Changing a minibinder against a cyclic nucleotide-binding domain-containing protein

The target is a cyclic nucleotide-binding domain-containing protein from an Ignavibacteria bacterium.

Target sequence: MKEENNNIQVRSSLWSNIFKAESDEQKILDLLRKFPAFADLKKRELKMIRKIVHVREYLPNEIIFYEGDPGVSMFIIESGKVEISHTFKSGIKQELALLFAGDFMGEFSAIVEGFRTATATALTNTRLLIIFRPDLLELINREPSLGVKILLGFSKIFVEKLRNLNRDYLNLYELLHIEKQIEK

Starting binder sequence: MSARERRRRAARRLIRRLKKEMKKNPKSSLKKTTNVTLFLAKKIANGGDVDFDDFRPFFDLLFV

Modelled complex:
């Protein structure tokens, strides 16, 4: 009775862990598909991306990367909160953005070499998906039809970011134009 | 009303509009520069000046 109950409990726990692991894997694949560059990938192609994804957990106040670091990877936030900040020469720190689950950062570093232009800090327990540029470029070269889809997807991301930048610039220009008119 | 006061009122209106848009929102990664705009609008609303160095964060966010 007692030994049989322990066996049942252990076997039930194993099945629960197996289902949880499959659910966690599917959550990662679902998150990858929500990234615009991967949205139109076939399931087989998405699994190829998954093979080059690293998952890392960060503690509150842990630095993910510093401004000035070589950019070698992009990140997708699975859970948690990330602060993007810049420190001026004066030592004054400026918060630039807060990023949450489903957000991404460093996407230029996934394609081209460069340096981090800001510091990223985990503000809470944070779990990130990480894709390194060398692995992504190798995959694009090895799988050209997948590579075309990925590069078109990145192109759409960059265009949308430029459109948003243009809108935000025009909002601020309007404020400055009001000042200019009023001061005269 | 002074030019400075008109500017501060305009900045507060922009802040309210941007906060509504962000709540509606969800795709904050594609709207990262909206956070910079919100920061600069808050600076103006608090009586601060804006110069060229204040626009650098747009580029820092774009290339992070």
């Amino acid at each position: 009775m007692k030994e049989e109950n322990n066996n049942i409990q252990v076997r039930s726990s194993l099945w629960s862990n197996i289902f949880k692991a499959e659910s966690d894997e599917q959550k990662i694949l679902d998150l990858l598909r929500k990234f615009p560059a991967f949205a139109d990938l076939k399931k087989r192609e998405l699994k190829m991306i998954r093979k080059i994804v690293h998952v890392r957990e960060y503690l509150p106040n842990e630095i993910i990367f510093y401004e000035g670091d070589p950019g070698v990877s992009m990140f997708i936030i699975e859970s948690g909160k990330v602060e993007i900040s810049h420190t001026f020469k004066s030592g004054i720190k400026q918060e630039l953005a807060l990023l949450f689950a489903g957000d991404f950062m460093g996407e230029f570093s996934a394609i081209v070499e460069g340096f981090r232009t800001a510091t990223a800090t985990a503000l809470t327990n944070t779990r990130l998906l990480i894709i390194f540029r060398p692995d992504l470029l190798e995959l694009i070269n090895r799988e050209p039809s997948l590579g075309v889809k990925i590069l078109l997807g990145f192109s759409k991301i960059f265009v949308e970011k430029l459109r948003n930048l243009n809108r935000d610039y025009l909002n601020l220009y309007e404020l400055l134009h009001i000042e200019k008119q009023i001061e005269k | 009303m002074s030019a400075r006061e008109r500017r501060r009122r305009a900045a507060r209106r922009l802040i309210r509009r941007l906060k509504k848009e962000m709540k509606k929102n969800p795709k904050s990664s594609l709207k990262k520069t909206t956070n910079v705009t919100l920061f600069l609008a808050k600076k103006i609303a608090n009586g601060g000046d804006v110069d060229f160095d204040d626009f650098r964060p747009f580029f820092d966010l774009l290339f992070v």

Every structure and every shift in binding described here is a computer prediction, not a measurement.

Does F39M impair the binder's hold on the target? No, predicted binding improves, and this design becomes the baseline, the best so far. In the binder's second helix, Phe39 only grazes the target's Gln94, while Met39 also brushes Glu95 and Leu96. A flexible chain may follow this target strand more easily than a rigid ring, though such light contacts explain little.

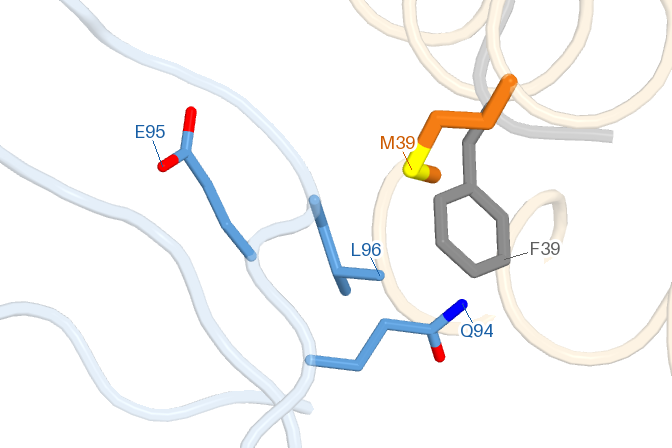
F39M near the target's Gln94, Glu95 and Leu96, with the old side chain gray, the new one orange and target residues blue. Throughout, dashed lines are the polar contacts of just the one model drawn; the description keeps to bonds found in a majority of the models.

In your opinion, does I44K push affinity up or down? Down, the model predicts, so the baseline stays. Ile44, further along the second helix, rests against the target's Leu175, and with lysine there is no reliable bound structure. A charged group is probably a poor substitute in this hydrophobic contact.

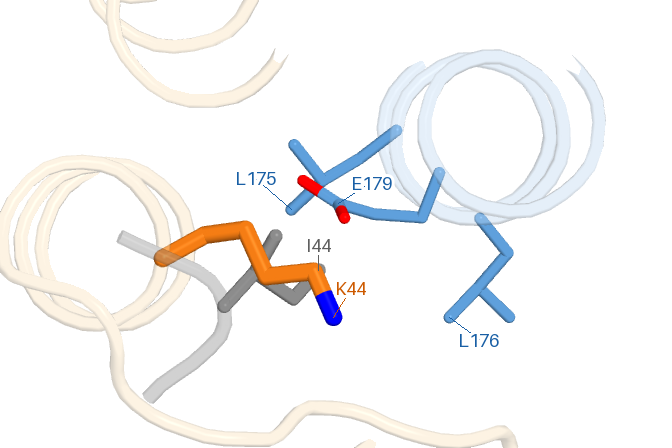
I44K beside the target's Leu175, Leu176 and Glu179.

Does binding survive N35Q and F58L intact? Yes, it is predicted to improve, and both changes join the baseline. In the second helix, Asn35 only skims the target's Leu96 to Leu98, whereas the longer Gln35 lies against Ala97 and hydrogen-bonds to the backbone of Leu98. In the third helix, Phe58 covers the target's Leu165, Asp168 and Leu172, and Leu58 keeps just Leu165. The binder's Thr34 also gains a hydrogen bond to the target's Asp168. The new bonds may help, but neither change is tested alone.

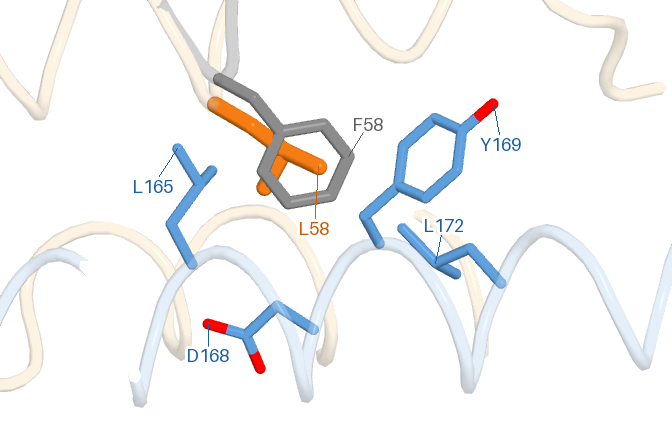
F58L among the target's Leu165, Asp168, Tyr169 and Leu172.

After A3V and P57V, does the binder attach better than before? No, it is expected to attach about as before, and neither is kept. In the first helix, Val3 presses against the target's Glu179, which Ala3 only grazed. In the third, Val57 meets the target's Leu96 just as proline did. Contacts gained and lost elsewhere may cancel out.

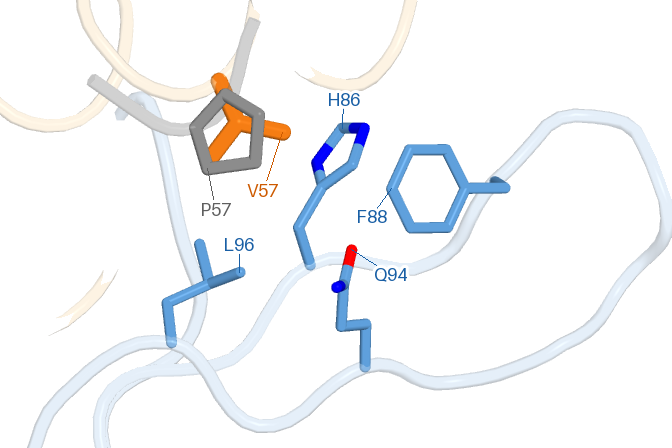
P57V near the target's His86, Phe88, Gln94 and Leu96.

Is F55L affinity-enhancing, affinity-reducing or affinity-neutral? Affinity-enhancing, by prediction, and it is carried forward. In the third helix, Leu55 retains phenylalanine's contacts with the target's Tyr169, Leu172 and Leu176 but gives up Tyr173. The binder's Leu58 now reaches Tyr169 and Leu172 as well, suggesting that the smaller side chain lets the two helices settle together.

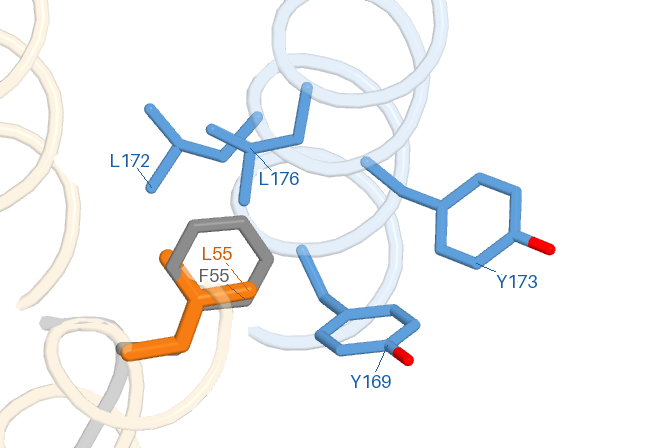
F55L against the target's Tyr169, Leu172, Tyr173 and Leu176.

Do F59M and L62W impair binding? Yes, predicted binding is far worse, and both are dropped. In the baseline's third helix, Phe59 lies against the target's Leu165 and Tyr169, and Leu62 nestles among Lys161, Leu162 and Leu165. The altered binder cannot be placed with confidence. Tryptophan may be too bulky, or the Phe59 ring may be missed; this round cannot separate the two.

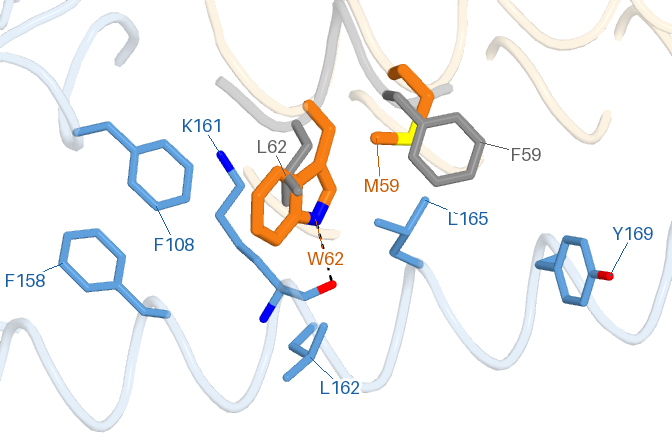
L62W and F59M near the target's Phe108, Phe158, Lys161, Leu162, Leu165 and Tyr169.

Which way would you say P57Q moves affinity? Down, in the model, leaving the baseline as it is. Gln57 touches the target's Leu96 as Pro57 did, so its own contacts do not explain the decline. Elsewhere, the binder's Thr33 stops pressing against the target's Asp168, and its Leu62 leaves the target's Leu162.

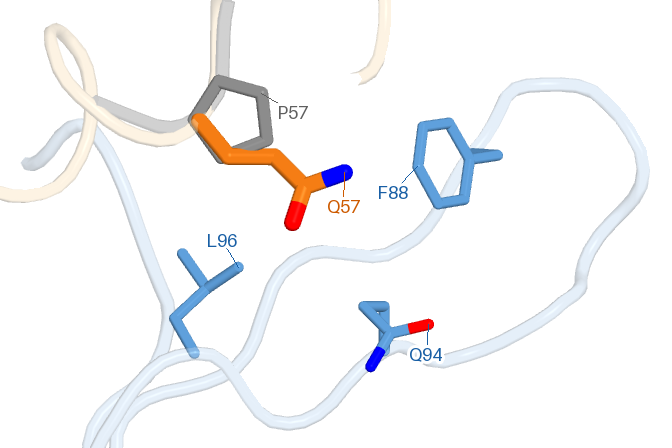
P57Q beside the target's Phe88, Gln94 and Leu96.

Does binding come through R7Q, K27N, D60I and F63M intact? Yes, and the prediction improves, so all four enter the baseline. In the first helix, Gln7 trades arginine's salt bridge with the target's Glu179 for a hydrogen bond to the backbone of Leu175. Loop residue Asn27, like the lysine before it, only brushes the target near Asp103. In the third helix, Met63 keeps phenylalanine's contacts with the target's Phe108 and Thr117. Ile60 preserves aspartate's backbone hydrogen bond to Thr117 and adds packing against His86, Leu96 and Thr117. A nonpolar side chain plausibly suits that surface, but the credit cannot be divided.

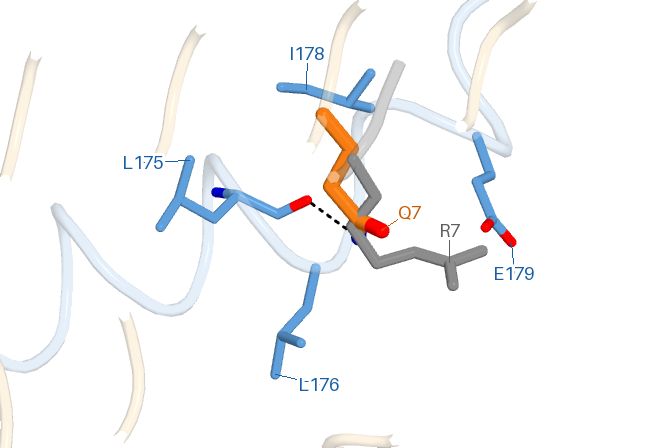
R7Q near the target's Leu175, Leu176, Ile178 and Glu179.

Could you say whether the binder attaches better after A10V, E21S and F59L? No, it is predicted to attach less well, and none is kept. In the first helix, Val10 sits more firmly than alanine against the target's Leu175 and Ile178, but Ser21 forfeits glutamate's salt bridge to Arg167. Leu59 loses the target's Tyr169 and only just reaches Leu165. Either loss might outweigh the added packing.

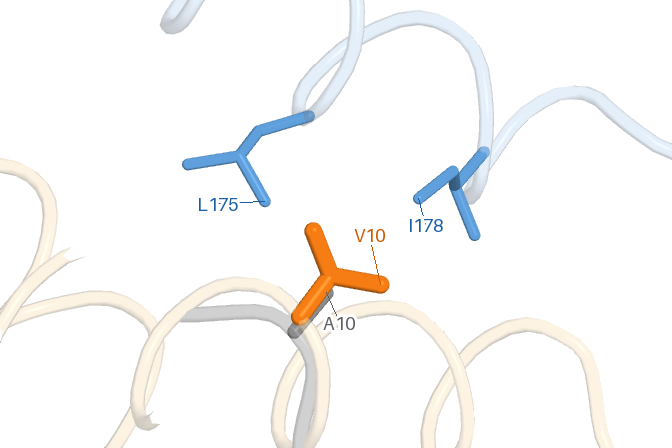
A10V beside the target's Leu175 and Ile178.

Taken together, do P57Q, L61V and L62A enhance affinity, reduce it or leave it alone? They enhance computed affinity and become part of the baseline. All lie in the third helix. Gln57 now reaches the target's Phe88 as well as Leu96. Val61 keeps Leu96 but releases Ile84 and Ala97. Ala62 keeps Leu165 and the backbone hydrogen bond to Lys161, while shedding leucine's packing against Lys161 and Leu162. Since P57Q alone fared worse on an earlier baseline, context appears to matter, with smaller neighbours perhaps letting the helix seat differently.

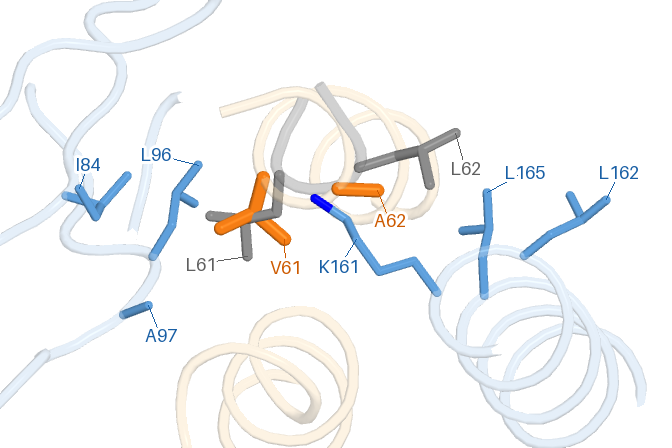
L62A and L61V among the target's Ile84, Leu96, Ala97, Lys161, Leu162 and Leu165.

Do T37S and F52E impair binding? No, modelled binding is about the same, and the baseline stands. In the second helix, Ser37 still touches the target's Asp168 but loses threonine's hydrogen bond to it and the contact with Leu172. In the third, Glu52 exchanges the ring's contacts with the target's Tyr173 and Leu176 for packing and a hydrogen bond with His177, which may compensate.

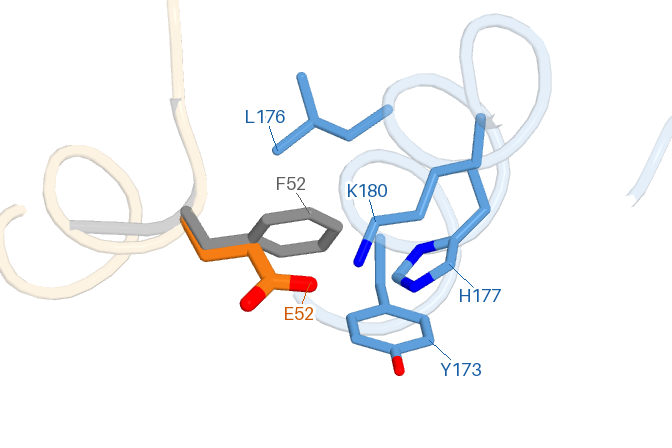
F52E near the target's Tyr173, Leu176, His177 and Lys180.

What is your view of M1F, K32F and F59L: affinity up or down? Down, according to the prediction, so all are discarded. Neither residue at the binder's first position makes lasting contact. In the second helix, Lys32 forms a salt bridge with the target's Glu107 and a hydrogen bond to the backbone of Phe104. Phe32 can make neither, and simply lies against Ala97 and Leu99. Leu59 again loses the target's Tyr169. The changes at 32 and 59 are both plausible causes.

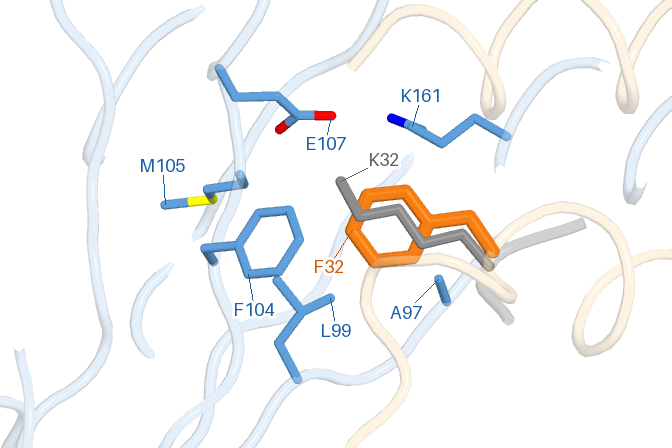
K32F among the target's Ala97, Leu99, Phe104, Met105, Glu107 and Lys161.

Does binding survive L30G? Yes, it is predicted to stay about level, and the change is not adopted. Early in the second helix, Leu30 touches the target's Phe104 and bonds through its backbone to Asn164, whereas Gly30 only skims Asn164 and Asp168. The binder's Ser29 also loses hydrogen bonds, but new ones from its Gln7 and Asn27 may offset that.

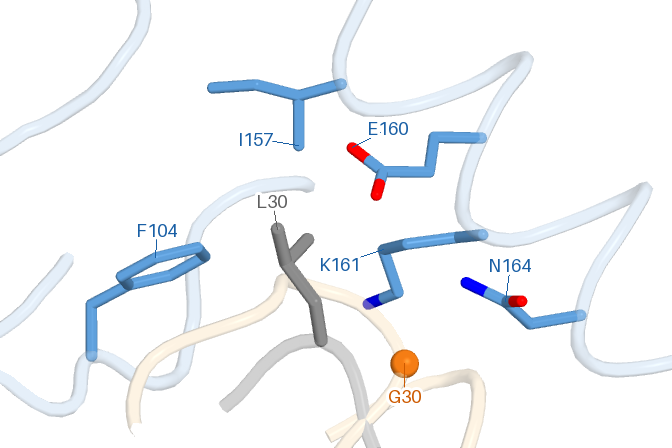
L30G near the target's Phe104, Ile157, Glu160, Lys161 and Asn164.

With T37S alone, does the binder attach better? No, about as before in the model, so threonine stays. Ser37 touches the target's Asp168 and Leu172 without the hydrogen bond to Asp168, suggesting that this bond and threonine's methyl group are dispensable.

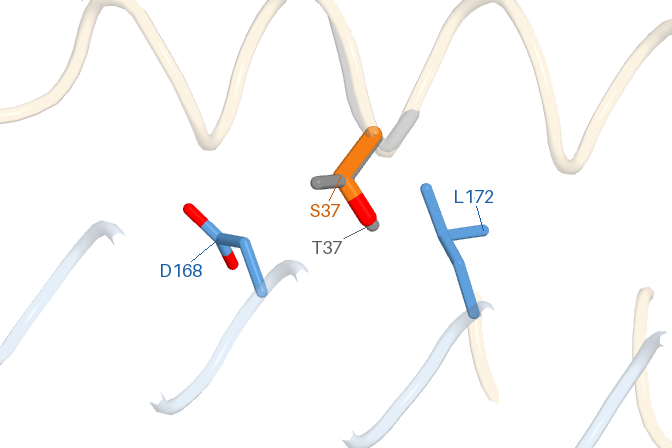
T37S beside the target's Asp168 and Leu172.

How would you categorise the effect of K31R on affinity? Neutral, as predicted, and it is not carried forward. Either side chain at this second-helix position puts a positive charge near the target's Arg167, so any repulsion presumably remains.

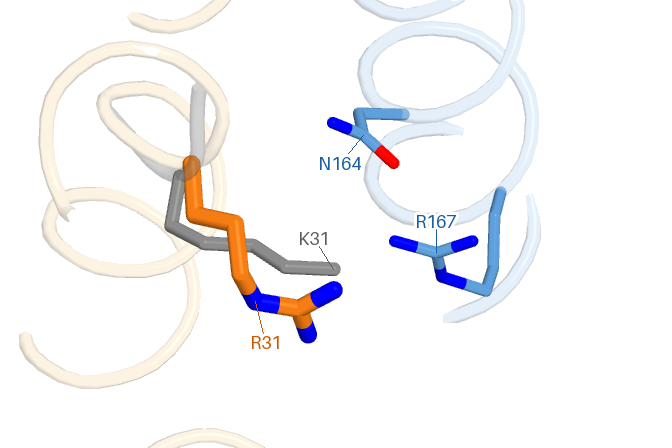
K31R near the target's Asn164 and Arg167.

Does F52E by itself impair binding? No, predicted binding is essentially unchanged, as is the baseline. Glu52 again leaves the target's Tyr173 and Leu176 to hydrogen-bond with His177. This position seems to accept either nonpolar packing or a polar partnership.

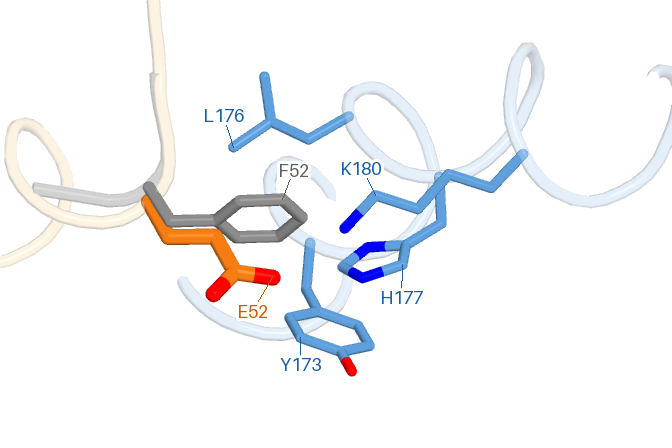
F52E beside the target's Tyr173, Leu176, His177 and Lys180.

The best design overall comes from round ten and carries R7Q, K27N, N35Q, F39M, F55L, P57Q, F58L, D60I, L61V, L62A and F63M. It is predicted to bind far better than the starting design, with a confidently modelled interface.

Final binder sequence: MSARERQRRAARRLIRRLKKEMKKNPNSSLKKTTQVTLMLAKKIANGGDVDFDDLRQLFIVAMV

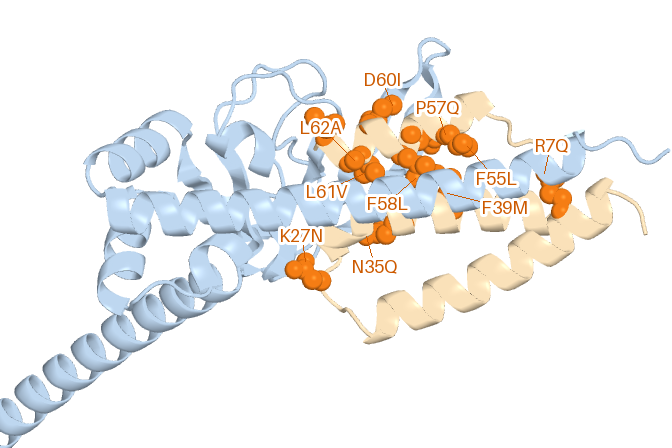
The whole final complex, with the target pale blue, the binder pale orange and side chains that differ from the start as orange spheres.

The predictions favor nonpolar cover for the target's helical stretch of Leu165, Tyr169, Leu172, Leu175 and Leu176, supplied by the binder's Leu40, Ile44, Leu55, Leu58 and Phe59. Leucine does better than phenylalanine at 55, while every design replacing Phe59 does worse, though always alongside other changes. Facing the target's strands and nearby loops, they favor methionine at binder position 39 and, as parts of combinations, Gln35 reaching the backbone of the target's Leu98, Ile60 against its Leu96 and Thr117, and small residues at binder positions 61 and 62.

The favored design also keeps the salt bridges from the binder's Lys32 to the target's Glu107 and from its Glu21 to the target's Arg167, although neither is tested alone. Binder positions 30, 31, 37 and 52 tolerate the substitutions tried. The predictions argue against lysine at 44 and against glutamine at 57 as a lone change, and, less certainly, against bulk at 62, loss of the ring at 59 or removal of those salt bridges.